User: The target is the lipoyl-binding domain-containing protein from Ignavibacteria.
Target sequence: MRKITDGRIISLSEFVITVDGKKKNIKIIDDAALILDGRKLNYEMHRISSENYLLKVEKKFFDLTAQKINGDVYSVTLNGSVFETVVRTNLQERASKIIEQQIIVQHKIEVRAPMPGMILKIKIRPGDHVEKGDSIIILEAMKMENDLHAPVSGTVTDVYVKKGNAVDKNARLLLIE
Starting binder, the first template: QAYSGLSREERASIRDNMKRNRRLIKRLLKTSNVKADPAAAKEYQSVVDELEEEIRILEEMLAQ

Predicted complex (target, then binder):
Amino acid sequence: MRKITDGRIISLSEFVITVDGKKKNIKIIDDAALILDGRKLNYEMHRISSENYLLKVEKKFFDLTAQKINGDVYSVTLNGSVFETVVRTNLQERASKIIEQQIIVQHKIEVRAPMPGMILKIKIRPGDHVEKGDSIIILEAMKMENDLHAPVSGTVTDVYVKKGNAVDKNARLLLIE
Amino acid sequence: QAYSGLSREERASIRDNMKRNRRLIKRLLKTSNVKADPAAAKEYQSVVDELEEEIRILEEMLAQ
């Protein structure tokens, strides 16, 4: 395989690989060498069939299959174990993080205090699942208890207040995803 | 065709990369108007600019 090593296209030789939520950085030097998380390794890769490869890394041999599932996701089978992998260039990884962060923001709902008062009880904690309409916080306002309800169903990710806190109108109370 | 600088497989890989980059730019542009953080806005613009520049470079390579 001819290496594309023009300095203007470094992103075509540098990748972020995600396996089981763990990220690894790979830089392809040429057909015989790569850098994995800063460590230079020698390799040989031989295509046996459309999806099957014999890979030698240093002195170890790996018989593997690689199958593109969609976009940047591959299924890799090695020694009877199946690994789902995400393969992106460094630039594509940066772009994807921005997009993913925007999706998270769009699905997050802040629950805010409807009026000033004191937090009397917090019925949920981070990690709890709630349904729309569930009672989540009791707020004392104007000498009355105000039962605050979940505006959507989802998982509580953050709680910004504690029992006994005084809050102003629109103070952030918690996040639901 | 052996000395044009790029093999058929290399050209196909470049086209696939360009297609993925164009798709990412489109998605980024649809999400840009919700950014309030100046640092996030700078990273956003830097990534869009770099993606566009990479596409231009890859187009030049394919034209050879």
Every structure here, and every rise, fall or null result, is a computed estimate, not a measurement. The first mutant is R8P/N17S/E60N. What happens?

Advisor: In the template, the binder's R8 (helix 1) touches nothing steadily, N17 (helix 1) grazes the target's L12, T89 and Q92, and E60 (helix 2) forms a salt bridge with the target's R8. The mutant is less likely to bind, by the model. S17 gains a hydrogen bond to Q92, but P8 and N60 make no steady contact, and E43 loses its salt bridge with the target's R94. Losing the negative charge at position 60 probably hurts here. The template stays.

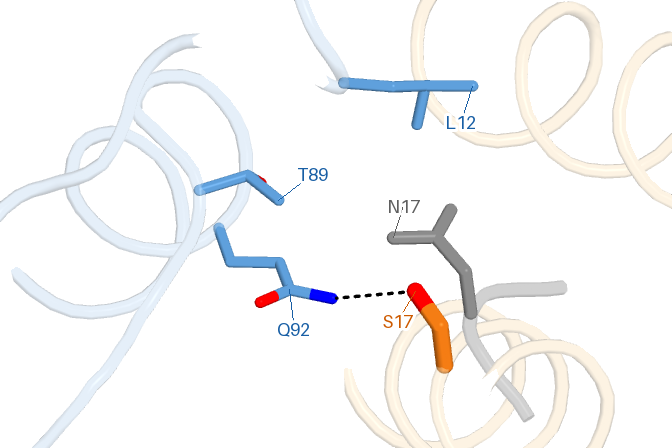
N17S in close-up, old side chain gray and new one orange, with the target's L12, T89 and Q92 in blue. These views use one predicted model apiece and draw its polar contacts as dashes; the description keeps to bonds found in a majority of the models.

User: On the same template, what does L24Q/V34W/E50Y do?

Advisor: L24 (helix 1) packs against the target's Q92 and A95, V34 (loop) against Q102, and E50 (helix 2) against L91 while pairing with R94. Computed binding goes down sharply. The model finds no arrangement it trusts, so new contacts can't be read. E50Y does remove the negative charge that faced R94, a plausible part of the loss. The template is unchanged.

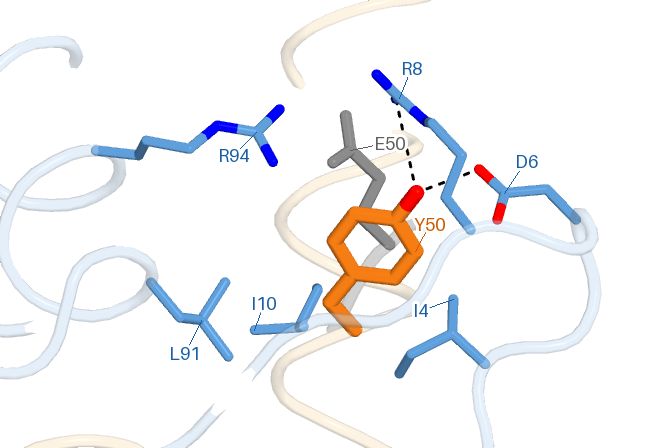
E50Y in close-up, with the target's I4, D6, R8, I10, L91 and R94.

User: Next, L28I/E43D/S46I?

Advisor: L28 (helix 1) sits on the target's I98 and I99. On helix 2, E43 contacts I98 and pairs with R94, while S46 only skims R94. The mutant is inferior by the score. I28 keeps both isoleucines and adds A95, but D43 and I46 touch nothing steadily. Aspartate is shorter than glutamate, so D43 may simply fall short. The template stays.

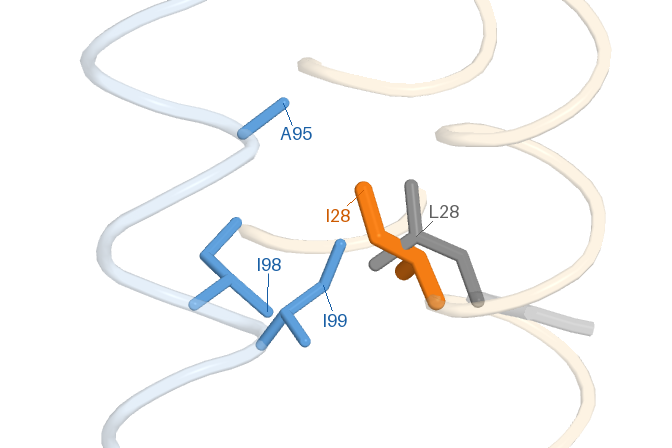
L28I in close-up, the old binder laid onto the new pose, with the target's A95, I98 and I99.

User: And R20I/T31L/I57L, still on the starting design?

Advisor: R20 (helix 1) lightly touches the target's D72, V87 and Q92, T31 (helix 1) packs on Q102, and I57 (helix 2) on R8 and I9. The modelled interface improves. I20 now packs on G71, D72 and Q92, and L31 reaches I99 as well as Q102. L57 has no steady contact, and E43 loses its salt bridge with R94. The likeliest help is more apolar surface on helix 1, though the three changes aren't separated. All three enter the template.

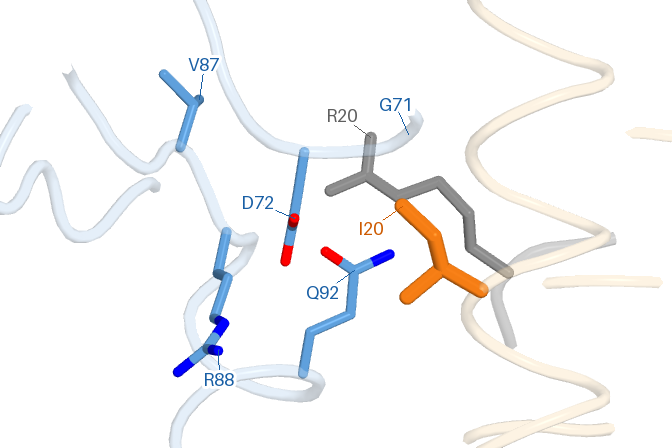
R20I in close-up, with the target's G71, D72, V87, R88 and Q92.

User: On that new template, how does E9F/L24K/K35D fare?

Advisor: E9 (helix 1) pairs with the target's R47, L24 packs on Q92 and A95, and K35 (loop) hydrogen-bonds to Q102. The result is a predicted loss. F9 still packs on R47, but without the salt bridge. K24 gains I99 and a hydrogen bond to S96, yet lies near R88, another positive charge. D35 touches nothing steadily. Poorer charge matching at 9 and 24 is a reasonable suspect. The template holds.

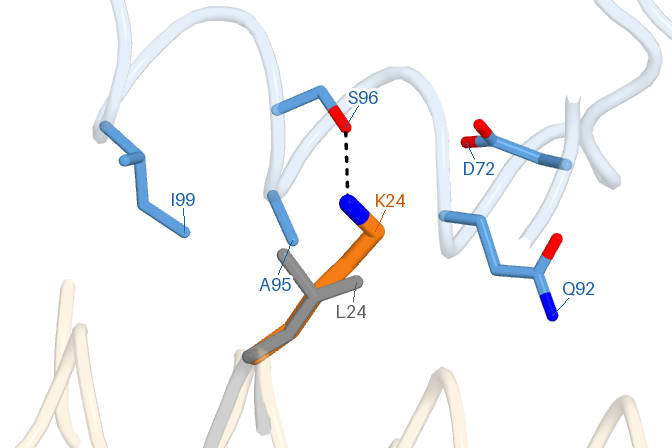
L24K in close-up, with the target's D72, Q92, A95, S96 and I99.

User: What about L24Q/R27W/L31R?

Advisor: All three are on helix 1: L24 against the target's Q92 and A95, R27 against I99, L31 against I99 and Q102. This mutant is far less likely to bind, by the model. Q24 gains hydrogen bonds to S96 and the backbone of Q92, and W27 covers I99 and Q102. R31, however, loses its contacts, and L28 lets go of I98 and I99. Putting a charge where L31 met apolar I99 probably costs more than the new hydrogen bonds return. The template stays.

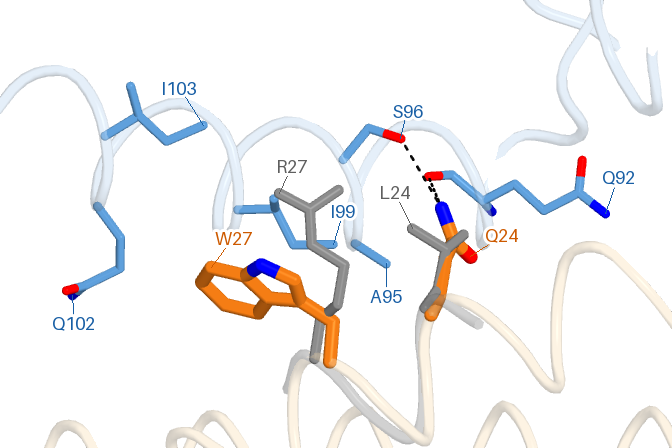
L24Q and R27W in close-up, with the target's Q92, A95, S96, I99, Q102 and I103.

User: Moving to helix 2, Y44P/E50F/L51F?

Advisor: Y44 packs on the target's I98 and hydrogen-bonds to Q102, E50 packs on L91 and pairs with R94, and L51 packs on L91. By the score, the mutant is inferior. F51 spreads over L91, Q92 and A95, and E43 regains R94, but F50 keeps only L91 and P44 merely grazes I98. Proline tends to disturb helices, which may outweigh the added aromatic contact. Nothing is carried forward.

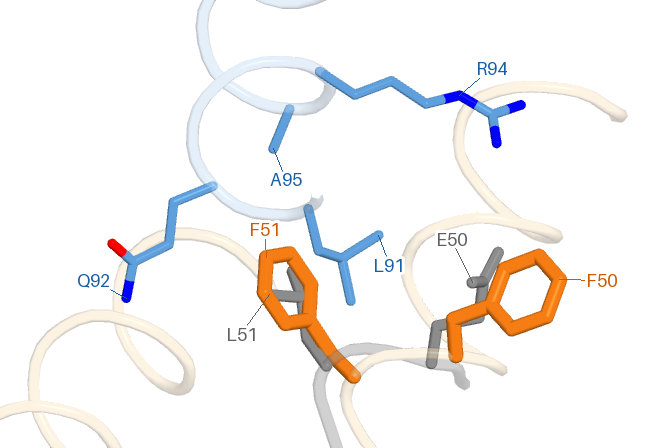
L51F and E50F in close-up, with the target's L91, Q92, R94 and A95.

User: And R27Y/K35L/E54R?

Advisor: R27 packs on the target's I99, K35 hydrogen-bonds to Q102, and E54 (helix 2) packs on L12. Computed binding falls steeply. The binder shifts. Y27 still covers I99, L35 only brushes Q102, and R54 makes faint contact with I10, S11, L12 and L91. Leucine's side chain can't replace lysine's hydrogen bond, but the contacts don't fully explain so large a drop. The template remains.

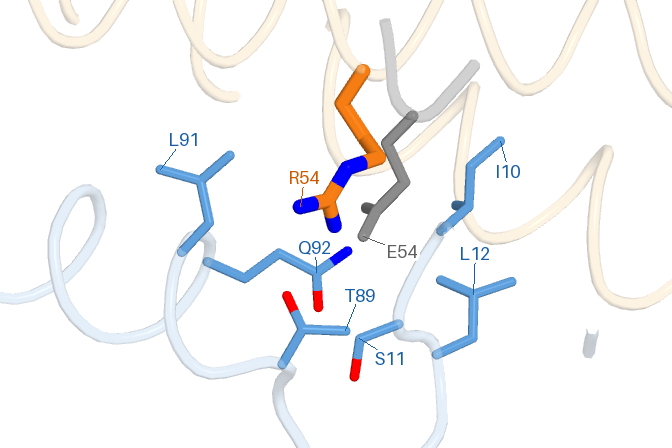
E54R in close-up, with the target's I10, S11, L12, T89, L91 and Q92.

User: Y3Q/L51E/L58K?

Advisor: Y3 (loop) has no steady contact, while L51 and L58 (helix 2) pack on the target's L91 and L12. The modelled interface deteriorates. Q3 remains idle, E51 moves to A95, K58 stays on L12, and the pose shifts, with E54 now hydrogen-bonding to T89. Charged groups probably suit these apolar contacts less well than leucine. The template is kept.

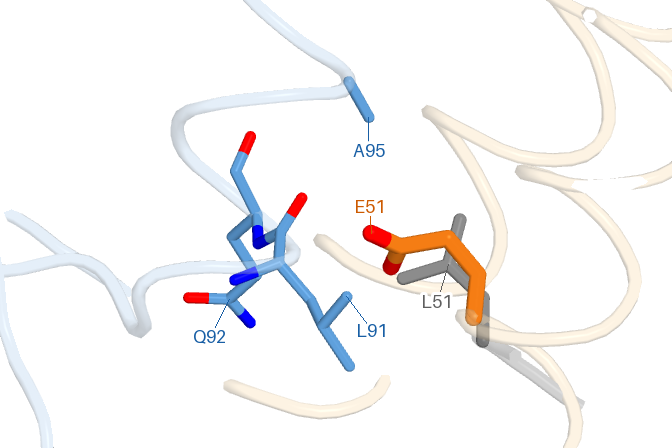
L51E in close-up, with the target's L91, Q92 and A95.

User: L6K/D16E/L31F?

Advisor: L6 (loop) touches nothing steadily, D16 (helix 1) pairs with the target's K68, and L31 packs on I99 and Q102. The score hardly moves. K6 is still idle and E16 keeps the salt bridge. F31 adds I103 and Q106, while I20 loses D72. Gains and losses may cancel. With no clear gain, the template stays.

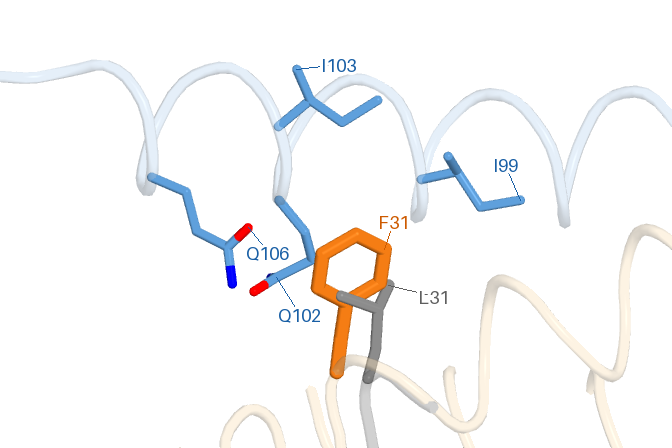
L31F in close-up, with the target's I99, Q102, I103 and Q106.

User: V34A/Y44M/E54D?

Advisor: V34 now has no steady contact, Y44 packs on the target's I98 and hydrogen-bonds to Q102, and E54 packs on L12. This mutant is superior by the score. The pose shifts: A34 grazes Q106, M44 packs on Q102, D54 hydrogen-bonds to S11, and L31's backbone hydrogen-bonds to Q106. The new polar contact at D54 may contribute, but the three changes can't be ranked. All of them join the template.

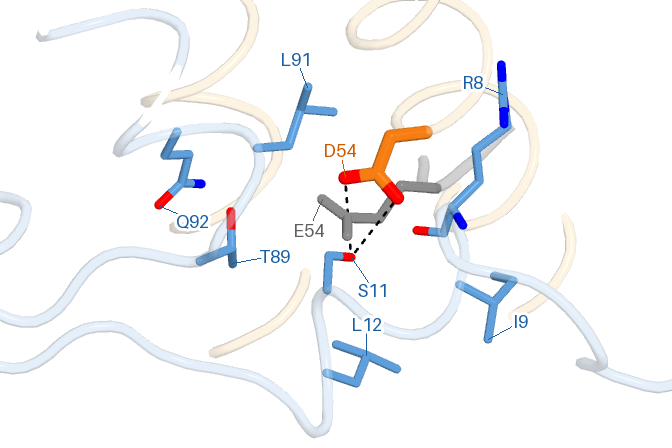
E54D in close-up, with the target's R8, I9, S11, L12, T89, L91 and Q92.

User: With those kept, L24M/L57N/E60R?

Advisor: L24 packs on the target's Q92 and A95, L57 on R8 and I9, and E60 now has no steady contact. The prediction is essentially level. M24 packs on Q92 and I99, while N57 and R60 touch nothing steadily. Methionine is also apolar, so that swap is probably mild. The template doesn't change.

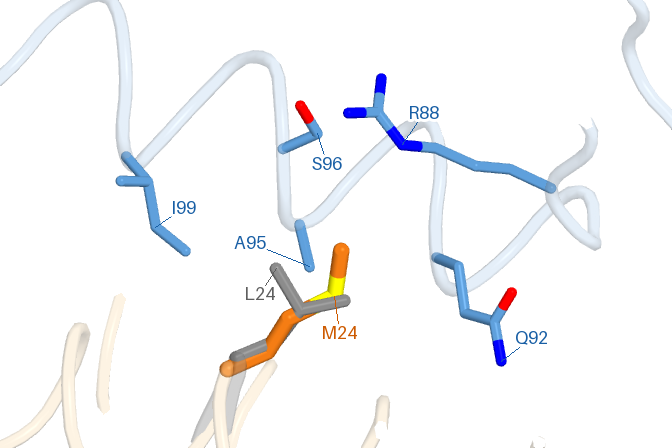
L24M in close-up, with the target's R88, Q92, A95, S96 and I99.

User: I20L/E43F/Q64I?

Advisor: I20 packs on the target's G71, D72 and Q92, E43 on I98, and Q64 (loop) on nothing steady. There is a large predicted loss. L20 keeps D72 and Q92, F43 keeps I98, and I64 is idle. L31's backbone hydrogen bond to Q106 disappears, and M61 leaves L12. E43F also removes a negative charge, but these contacts don't account for the size of the fall. The template stays.

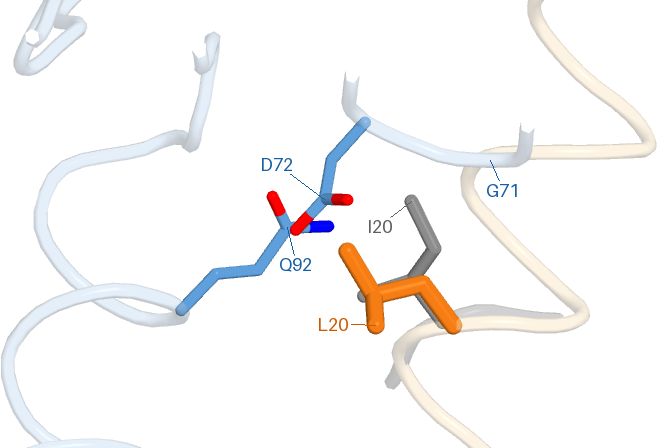
I20L in close-up, with the target's G71, D72 and Q92.

User: N17S/I20L/R27K, all on helix 1?

Advisor: N17 hydrogen-bonds to the target's Q92 and to the backbone of S11, I20 packs on G71, D72 and Q92, and R27 on I99. Computed binding is practically unchanged. S17 bonds to Q92 through both side chain and backbone, L20 keeps D72 and Q92, and K27 keeps I99. The swaps preserve much of the chemistry: leucine is still apolar, lysine still positive. The template is retained.

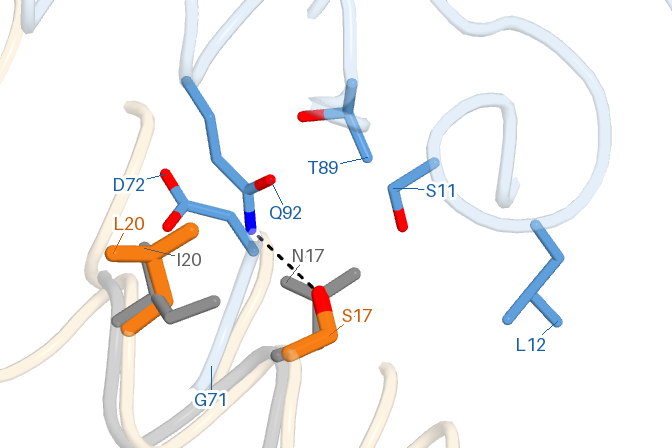
I20L and N17S in close-up, with the target's S11, L12, G71, D72, T89 and Q92.

User: L24K/K35R/E50K?

Advisor: L24 packs on the target's Q92 and A95, K35 grazes Q106, and E50 packs on L91 and pairs with R94. The mutant is less likely to bind, by the model. K24 reaches only I99, R35 has no steady contact, and K50 stays on L91 but now sets a positive charge near R94. The pose shifts, and E9 and D16 lose their salt bridges. Reversing the charge at 50 is a likely contributor. The template stands.

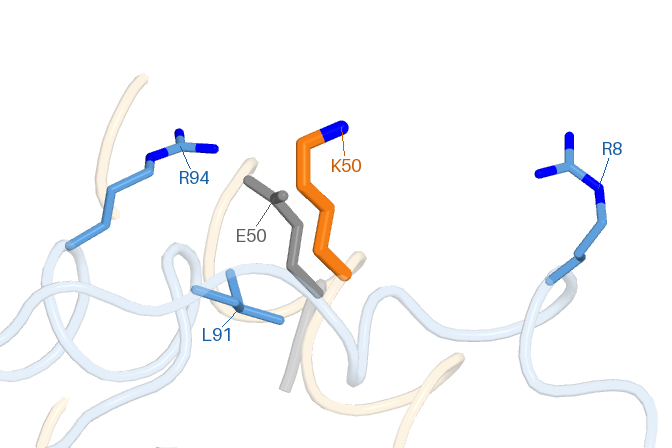
E50K in close-up, with the target's R8, L91 and R94.

User: Which design is best overall, and what does this target want from a binder?

Advisor: The best is the template carrying R20I/T31L/V34A/Y44M/E54D/I57L, with far stronger predicted binding than the start.
Final binder: QAYSGLSREERASIRDNMKINRRLIKRLLKLSNAKADPAAAKEMQSVVDELEEDIRLLEEMLAQ

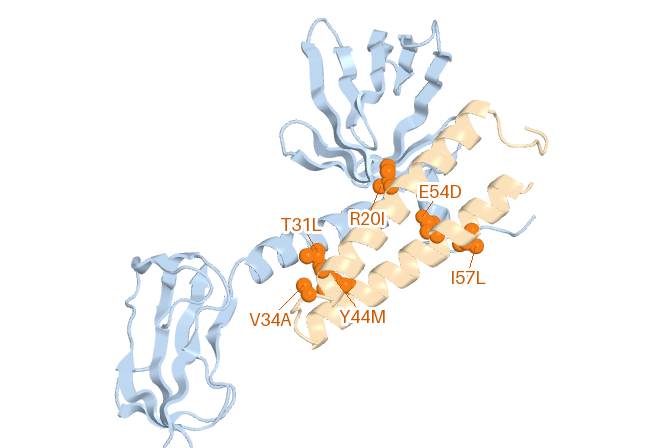
The whole final complex, target pale blue and binder pale orange, with the side chains that differ from the start as orange spheres.

The predictions favor an apolar stripe on helix 1. Position 24, beside the target's Q92 and A95, tolerates methionine, while every mutant with glutamine or lysine there does worse. Position 31, near I99 and Q102, suits leucine or phenylalanine; arginine appears in a large loss. Position 20 takes isoleucine, and leucine can be neutral. At 27, lysine passes for arginine, while both aromatic swaps sit in poor mutants.

On helix 2, keep L51 and L58 over the target's L91 and L12, and an acid at 50 to face R94: tyrosine, phenylalanine and lysine all accompany losses. Glutamate at 43 and aspartate at 54 also look sensible. E9 and D16 offer negative charge to R47 and K68, and glutamate serves at 16 too.

Avoid positive charge near R88 and R94, and proline within helix 2. Because changes came in threes, these are leanings, not proven rules for single residues.